The target was a bacterial L-threonylcarbamoyladenylate synthase: MSETRRIDAADPANPYFRASIREAAARIRSGGVVVFPTRCLYGLGADARDPAAVGRVFDIKLRPKDKPILVLVHRMSDVERFAERVPAYARRIMTRIWPGGVTLVFEASAGVCPLLTAGSGKIGIRLCAHPAAKALLEATGGPITGTSANISEAPACDDISRLDPRIAAAVDLILDAGPLAGGIGSTVVDVTGDHPRILRDGAIPATRILEIAQDRAQMG

The starting design was a 66-residue minibinder: MKKKEYFEFKSEKDMDRFLELVKENLSPEEAAKYFAFHDPIEGSYIVYGNEYFEELYQLFEKKYGQ

Predicted complex (target, then binder):
Amino acid sequence: MSETRRIDAADPANPYFRASIREAAARIRSGGVVVFPTRCLYGLGADARDPAAVGRVFDIKLRPKDKPILVLVHRMSDVERFAERVPAYARRIMTRIWPGGVTLVFEASAGVCPLLTAGSGKIGIRLCAHPAAKALLEATGGPITGTSANISEAPACDDISRLDPRIAAAVDLILDAGPLAGGIGSTVVDVTGDHPRILRDGAIPATRILEIAQDRAQMG
Amino acid sequence: MKKKEYFEFKSEKDMDRFLELVKENLSPEEAAKYFAFHDPIEGSYIVYGNEYFEELYQLFEKKYGQ
Repeated sequence: MSETRRIDAADPANPYFRASIREAAARIRSGGVVVFPTRCLYGLGADARDPAAVGRVFDIKLRPKDKPILVLVHRMSDVERFAERVPAYARRIMTRIWPGGVTLVFEASAGVCPLLTAGSGKIGIRLCAHPAAKALLEATGGPITGTSANISEAPACDDISRLDPRIAAAVDLILDAGPLAGGIGSTVVDVTGDHPRILRDGAIPATRILEIAQDRAQMG
Repeated sequence: MKKKEYFEFKSEKDMDRFLELVKENLSPEEAAKYFAFHDPIEGSYIVYGNEYFEELYQLFEKKYGQ
């Protein structure tokens, strides 16, 4: 049961784009799994608040349960559902950098689905910038899983024409935005402590992140 | 040489190789409760470990990082 909707992410006002996003969101709210575009790769989206739907993502990918999944959000208020604490320096980073550019690792709140954290007590969160992913998150009304649309350890998918047939057969809907542009991934920052820790340099320079975290008096 | 608190890998396969070294060389108590950040969309594979992981990371680099 895998229907494909070809969408033009450069024209989000298009009625067909909007209808396709609403259908995908309805599938996610009902416990479904949707293939959706991001900047770099196609993702597998399920309702991050639905343990059964998250479990389906692991099953579809043949993913080991000891590998966590990050969460994609469209608004900063969703972060508080998944993060036990949002330090003031982390909020400055979120406000100044998002959407995109940085992924933040928080201490996970007690209600977070255990499959997402894989027992680590930490959860990665990114606010999406890709127009179709953003629209999908808005229409879903909540956070979705952020993992790639491939069988575990198999090549990732940046073009639906090369999507693994096992994934295509197992998902509920495919949003095909054509070949994806790619680019440098986000900078990864751990914000579980008193100070930010740069885990991976990416799209935003580490020096910029550190300056934002320390600059409590400047308002941009 | 400064103490490392986290270890980045270029691929899921490399991270899995390192975690196999952890399982092979550390007791369950020494290996307990690491953090593995796993973002295949953006290719980020990071293990936040403990003091026992640093020596194993050096072993990993000798075996696979050359």

The site combined target strands and loops. Along the strands, target Thr103, Val105, Val188 and Leu199, with neighbouring Leu70, offered a largely nonpolar surface to binder Phe35, Phe37 and Ile46. The binder's loop at positions 40–42 reached target Thr147, Ser148 and Ser186, while acidic binder residues paired with target Lys67, Arg126 and Arg200, among others. All structures were predicted, and the effect of each substitution was judged from the computed interface, not measured.

## Mutant 1: Tyr48Gln

Tyr48Gln, in the binder's third strand, ranked better than the start and became the incumbent. Tyrosine had rested against target Arg197 and hydrogen-bonded to it, whereas glutamine only grazed target Lys122, Asp190 and Arg197. Binder Glu5 also lost its salt bridge to target Arg197, and binder Tyr6 its hydrogen bond to the target Ile198 backbone. These losses did not explain the improvement.

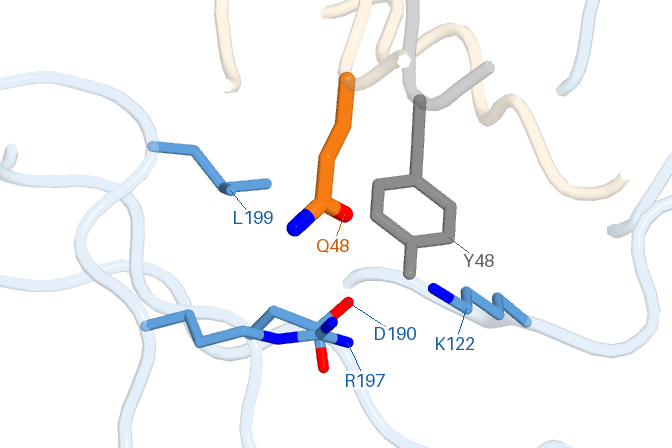
Tyr48Gln, with the old side chain in gray, the new one in orange and target Lys122, Asp190, Arg197 and Leu199 in blue. The close-ups each come from a single predicted structure, whose polar contacts are dashed; the text counts only contacts that most of the models share.

## Mutant 2: Phe37Ile

Phe37Ile, in the second strand, was predicted to be severely damaging. The ring had lain against target Leu70, Thr103, Val105 and Val188, and the mutant could not be placed reliably. Isoleucine is hydrophobic too, but its smaller, branched shape probably could not span this patch.

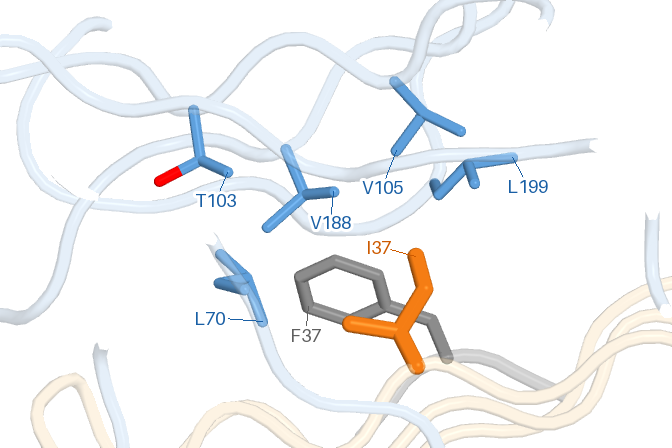
Phe37Ile with target Leu70, Thr103, Val105, Val188 and Leu199.

## Mutant 3: Phe35Lys

Phe35Lys ranked far worse than the incumbent. This second-strand phenylalanine had contacted target Val105, Ser120 and Lys122, and with lysine the binding geometry became uncertain. A positive charge beside target Lys122 was a plausible cause.

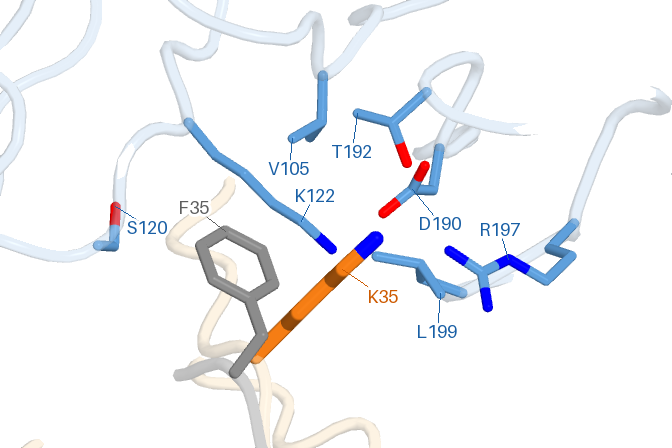
Phe35Lys overlaid on the earlier design's pose, with target residues including Val105, Ser120 and Lys122.

## Mutant 4: Pro40Asp

Pro40Asp was predicted to be advantageous and was carried forward. The loop proline had leaned on target Thr147 and Ser148. Aspartate stayed against Ser148, hydrogen-bonded to Thr147 and formed a salt bridge with target Arg63, although binder Ile41 lost touch with Ser148. This polar part of the target apparently suited a side chain able to form hydrogen bonds.

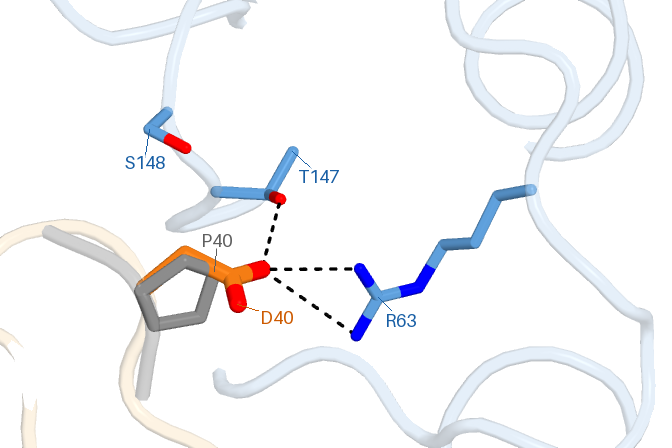
Pro40Asp with target Arg63, Thr147 and Ser148.

## Mutant 5: Phe35Ile

Phe35Ile underperformed in silico. Isoleucine reached target Ser120 and Lys122 but no longer Val105, and binder Phe37 lost contact with target Thr103. Disturbing that neighbouring ring may have outweighed new hydrogen bonds from binder Glu12 to target Ser152 and Glu153.

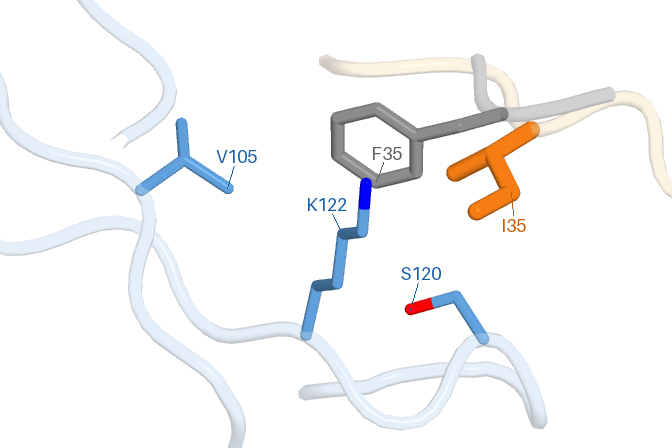
Phe35Ile with target Val105, Ser120 and Lys122.

## Mutant 6: Glu12Pro

Glu12Pro, in the first helix, left the ranking about unchanged and was not kept. Glutamate had formed a salt bridge with target Lys67, while proline made no lasting target contact. The bridge seemed dispensable, perhaps because binder Asp16 also paired with that lysine.

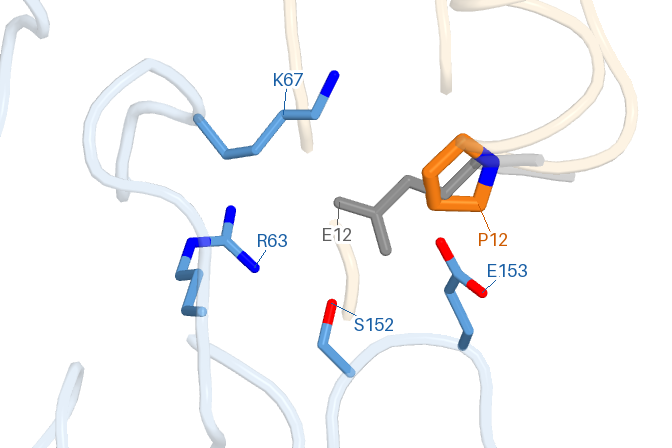
Glu12Pro with target Arg63, Lys67, Ser152 and Glu153.

## Mutant 7: His38Ile and Glu42Lys

Together, His38Ile and Glu42Lys ranked far worse. Isoleucine preserved histidine's contacts with target Lys67 and Pro68. Lysine, in the binder's loop, gave up glutamate's salt bridges with target Arg39 and Arg126 and its hydrogen bonds to target Ser186, yet remained against the positively charged Arg126. The charge reversal was the likelier cause, although neither substitution was tested alone.

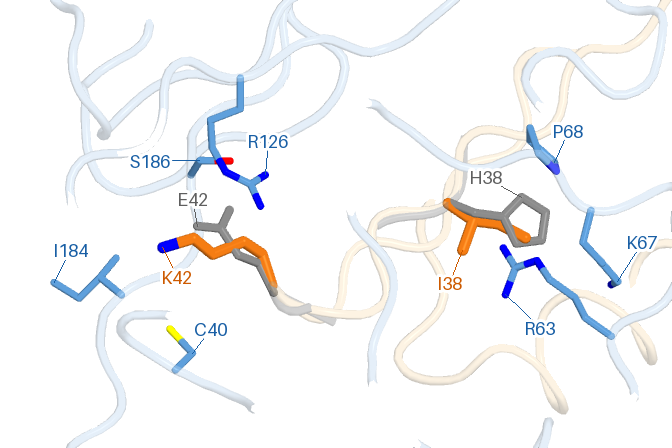
His38Ile and Glu42Lys with target residues including Lys67, Pro68, Arg126 and Ser186.

## Mutant 8: Ser44Ile

Ser44Ile, in the third strand, outperformed the incumbent in silico and replaced it. Isoleucine sacrificed serine's hydrogen bond to target Arg200 but still lay against that residue and also reached target Gly185. Binder Phe37, Asp40 and Ile41 gained contacts with target Leu70, Thr147 and Gly43, respectively, suggesting a closer fit across the site.

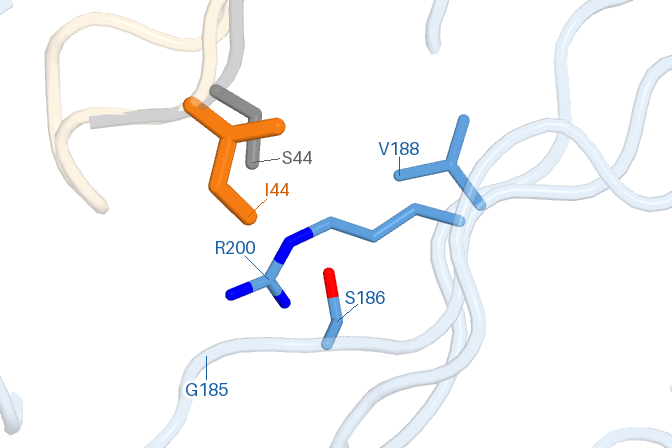
Ser44Ile with target Gly185, Ser186, Val188 and Arg200.

## Mutant 9: Ile44Trp

Ile44Trp was predicted to be damaging. Tryptophan kept the contact with target Arg200 and hydrogen-bonded to the target Ile184 backbone, but lost target Gly185. Binder Glu42 also lost its salt bridge to target Arg39. The large ring probably fitted this space less well than isoleucine.

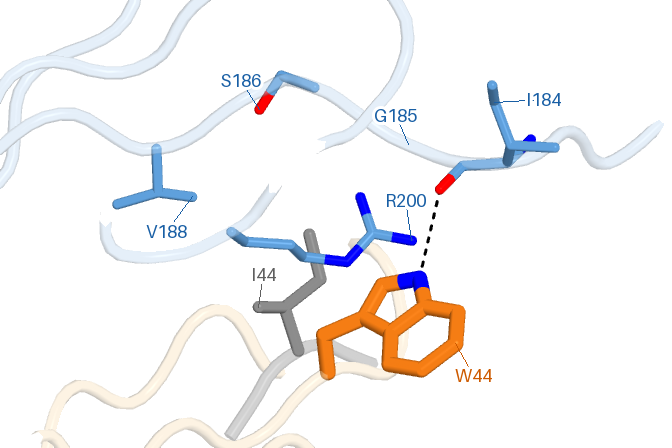
Ile44Trp with target Ile184, Gly185, Ser186, Val188 and Arg200.

## Mutant 10: Ile41Glu and Gln48Glu

The combination of Ile41Glu and Gln48Glu ranked level with the incumbent and was not adopted. Binder Glu41 lost isoleucine's contacts with target Phe36 and Gly43, but paired with target Arg126 and hydrogen-bonded to the target Thr147 backbone. Binder Glu48 exchanged contact with target Leu199 for salt bridges to target Lys122 and Arg197, while binder Glu5 lost its bridge to Arg197. Lost nonpolar contact and repulsion from nearby target Asp190 may have offset the new charge pairs.

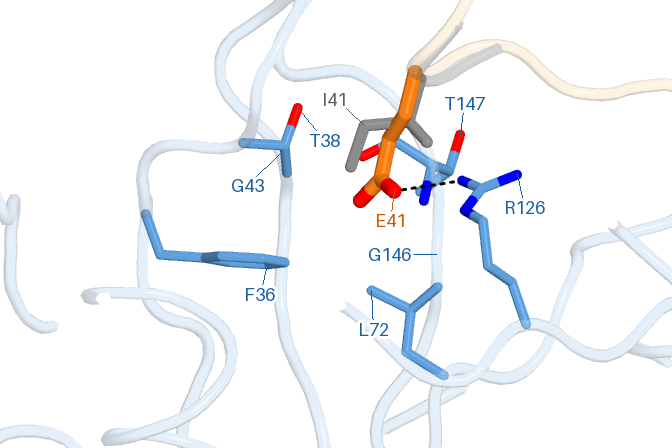
Ile41Glu with target residues including Phe36, Thr38, Gly43, Arg126 and Thr147.

## Mutant 11: Tyr6His and Phe7Glu

Tyr6His with Phe7Glu ranked better, and both first-strand substitutions were carried forward. Histidine retained tyrosine's contact with target Leu199 and added a hydrogen bond to the target Ile198 backbone. Neither residue at binder position 7 engaged the target consistently, and binder Glu42 lost its bridge to target Arg39. The new hydrogen bond may have helped, but the two contributions could not be separated.

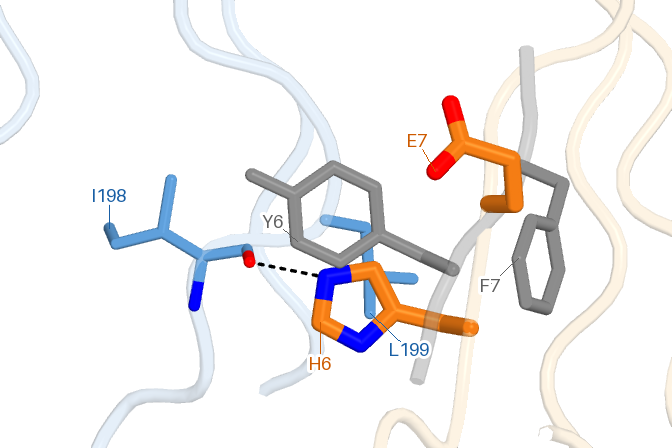
Tyr6His and Phe7Glu with target Ile198 and Leu199.

## Mutant 12: Glu8Met and Asp16Leu

The mutant carrying Glu8Met and Asp16Leu underperformed by a wide margin in silico. Binder Glu8, in the first strand, had paired with target Arg200, and binder Asp16, in the first helix, with target Lys67. With both made nonpolar, no dependable arrangement of the complex emerged. One or both salt bridges may have helped orient the binder.

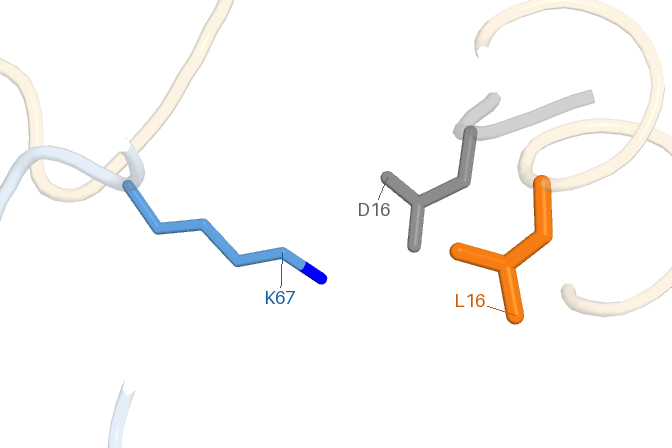
Asp16Leu overlaid on the earlier design's pose, with target Lys67.

## Mutant 13: Tyr57Phe

Tyr57Phe was predicted to be tolerated, without gain, and the incumbent stood. Neither side chain at this third-helix position made persistent contact with the target, consistent with the hydroxyl having no role at the interface.

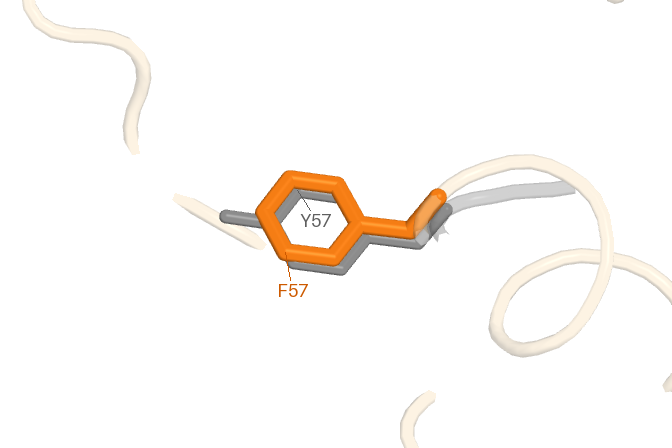
Tyr57Phe, with no target residue near enough to be drawn.

## Mutant 14: Glu12Trp

Glu12Trp ranked worse. Tryptophan lay against target Lys67, Ser152 and Glu153 but could not form the salt bridge to Lys67. Because proline had removed that bridge without penalty, the cost more likely came from placing a bulky ring against a charged, polar surface.

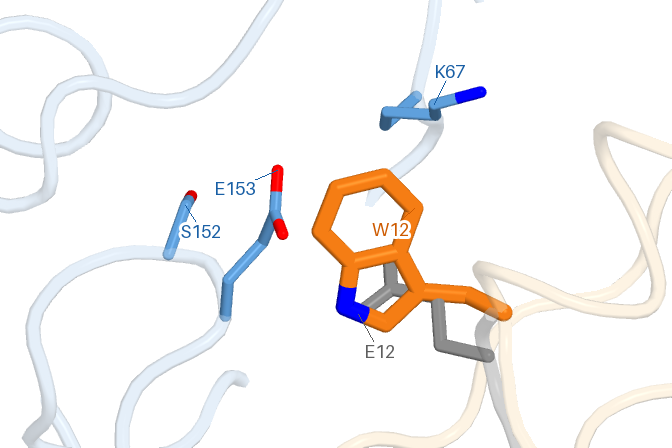
Glu12Trp with target Lys67, Ser152 and Glu153.

## Mutant 15: Asp39Thr

Asp39Thr, in the second strand, was predicted to be damaging. Aspartate had touched target Leu70 and formed a salt bridge with target Arg126. Threonine instead hydrogen-bonded to target Arg63 and the target Pro68 backbone, and binder Phe35 lost its target contacts. Without the charge pair, the strand may have settled less favorably.

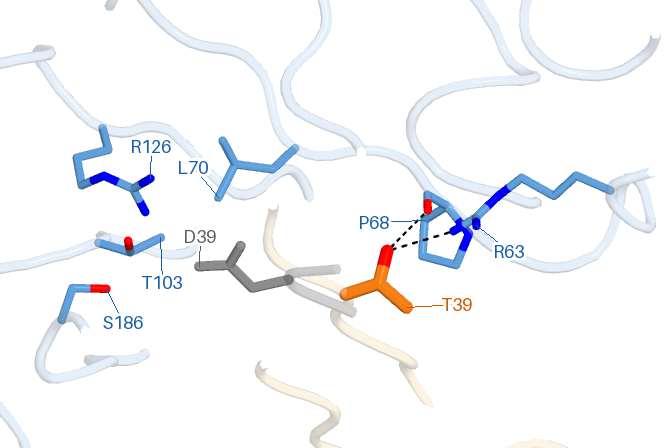
Asp39Thr with target residues including Arg63, Pro68, Leu70 and Arg126.

## Mutant 16: Phe35Trp

Phe35Trp performed about as well as the incumbent in silico and was not retained. Like phenylalanine, tryptophan covered target Val105 and Lys122, and it met target Ser120 through a hydrogen bond. There appeared to be room for a larger ring, but no benefit.

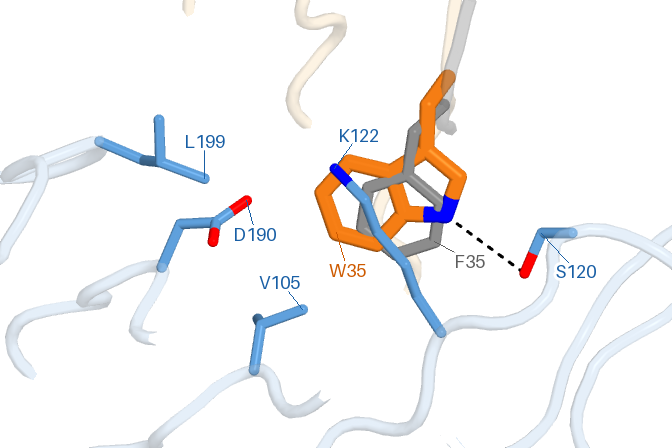
Phe35Trp with target Val105, Ser120, Lys122, Asp190 and Leu199.

## Mutant 17: Asp40Ser

Asp40Ser was predicted to be neutral, so aspartate stayed. Serine lacked the salt bridge to target Arg63 but hydrogen-bonded to target Thr147 and Ser148. This suggested that hydrogen bonding to the target loop was sufficient here, even without a negative charge.

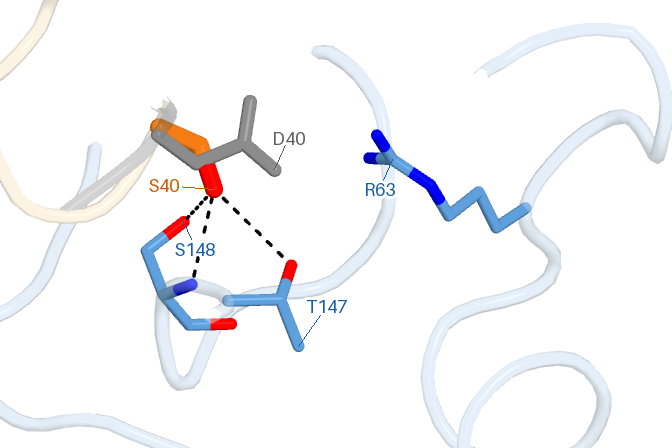
Asp40Ser with target Arg63, Thr147 and Ser148.

## Mutant 18: Phe35Thr

Phe35Thr ranked about the same and did not displace the incumbent. Threonine touched and hydrogen-bonded to target Lys122 but lost target Val105 and Ser120. Neither a ring nor the Val105 contact therefore seemed essential. The hydrogen bond may explain why threonine fared better than the similarly branched isoleucine, although the two were tested in different backgrounds.

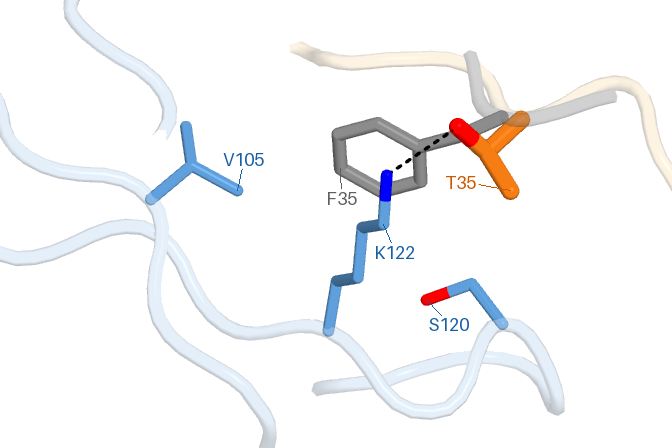
Phe35Thr with target Val105, Ser120 and Lys122.

## Final design and target preferences

The best design carried Tyr6His, Phe7Glu, Pro40Asp, Ser44Ile and Tyr48Gln, ranked far better than the start and had a confidently predicted interface.

Its sequence was: MKKKEHEEFKSEKDMDRFLELVKENLSPEEAAKYFAFHDDIEGIYIVQGNEYFEELYQLFEKKYGQ

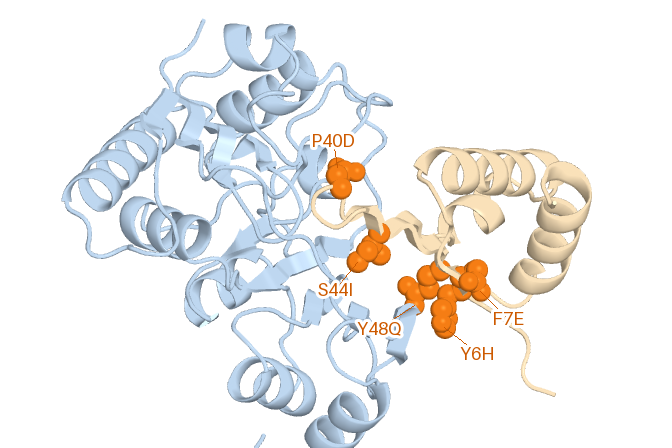
The final complex, with the target in pale blue, the binder in pale orange and side chains that differ from the start as orange spheres.

The predictions favored a nonpolar centre bordered by acidic residues. At the centre, phenylalanine at binder position 37 covered target Leu70, Thr103, Val105 and Val188, while isoleucine at 44 suited target Gly185 and Arg200 better than serine or tryptophan. Among the binder's acids, Asp39, facing target Arg126, had the most direct support. The evidence for binder Glu42, and for Glu8 or Asp16, came only from double substitutions.

Binder position 40 favored a small hydrogen-bonding residue, either aspartate or serine, and position 48 favored glutamine over tyrosine. Binder His6 and Glu7 were supported as a pair, and position 35 accepted phenylalanine, tryptophan or threonine. The predictions argued against isoleucine at 37, lysine or isoleucine at 35, tryptophan at 12 or 44, and wholesale removal or reversal of the negative charges facing target Lys67, Arg126 and Arg200.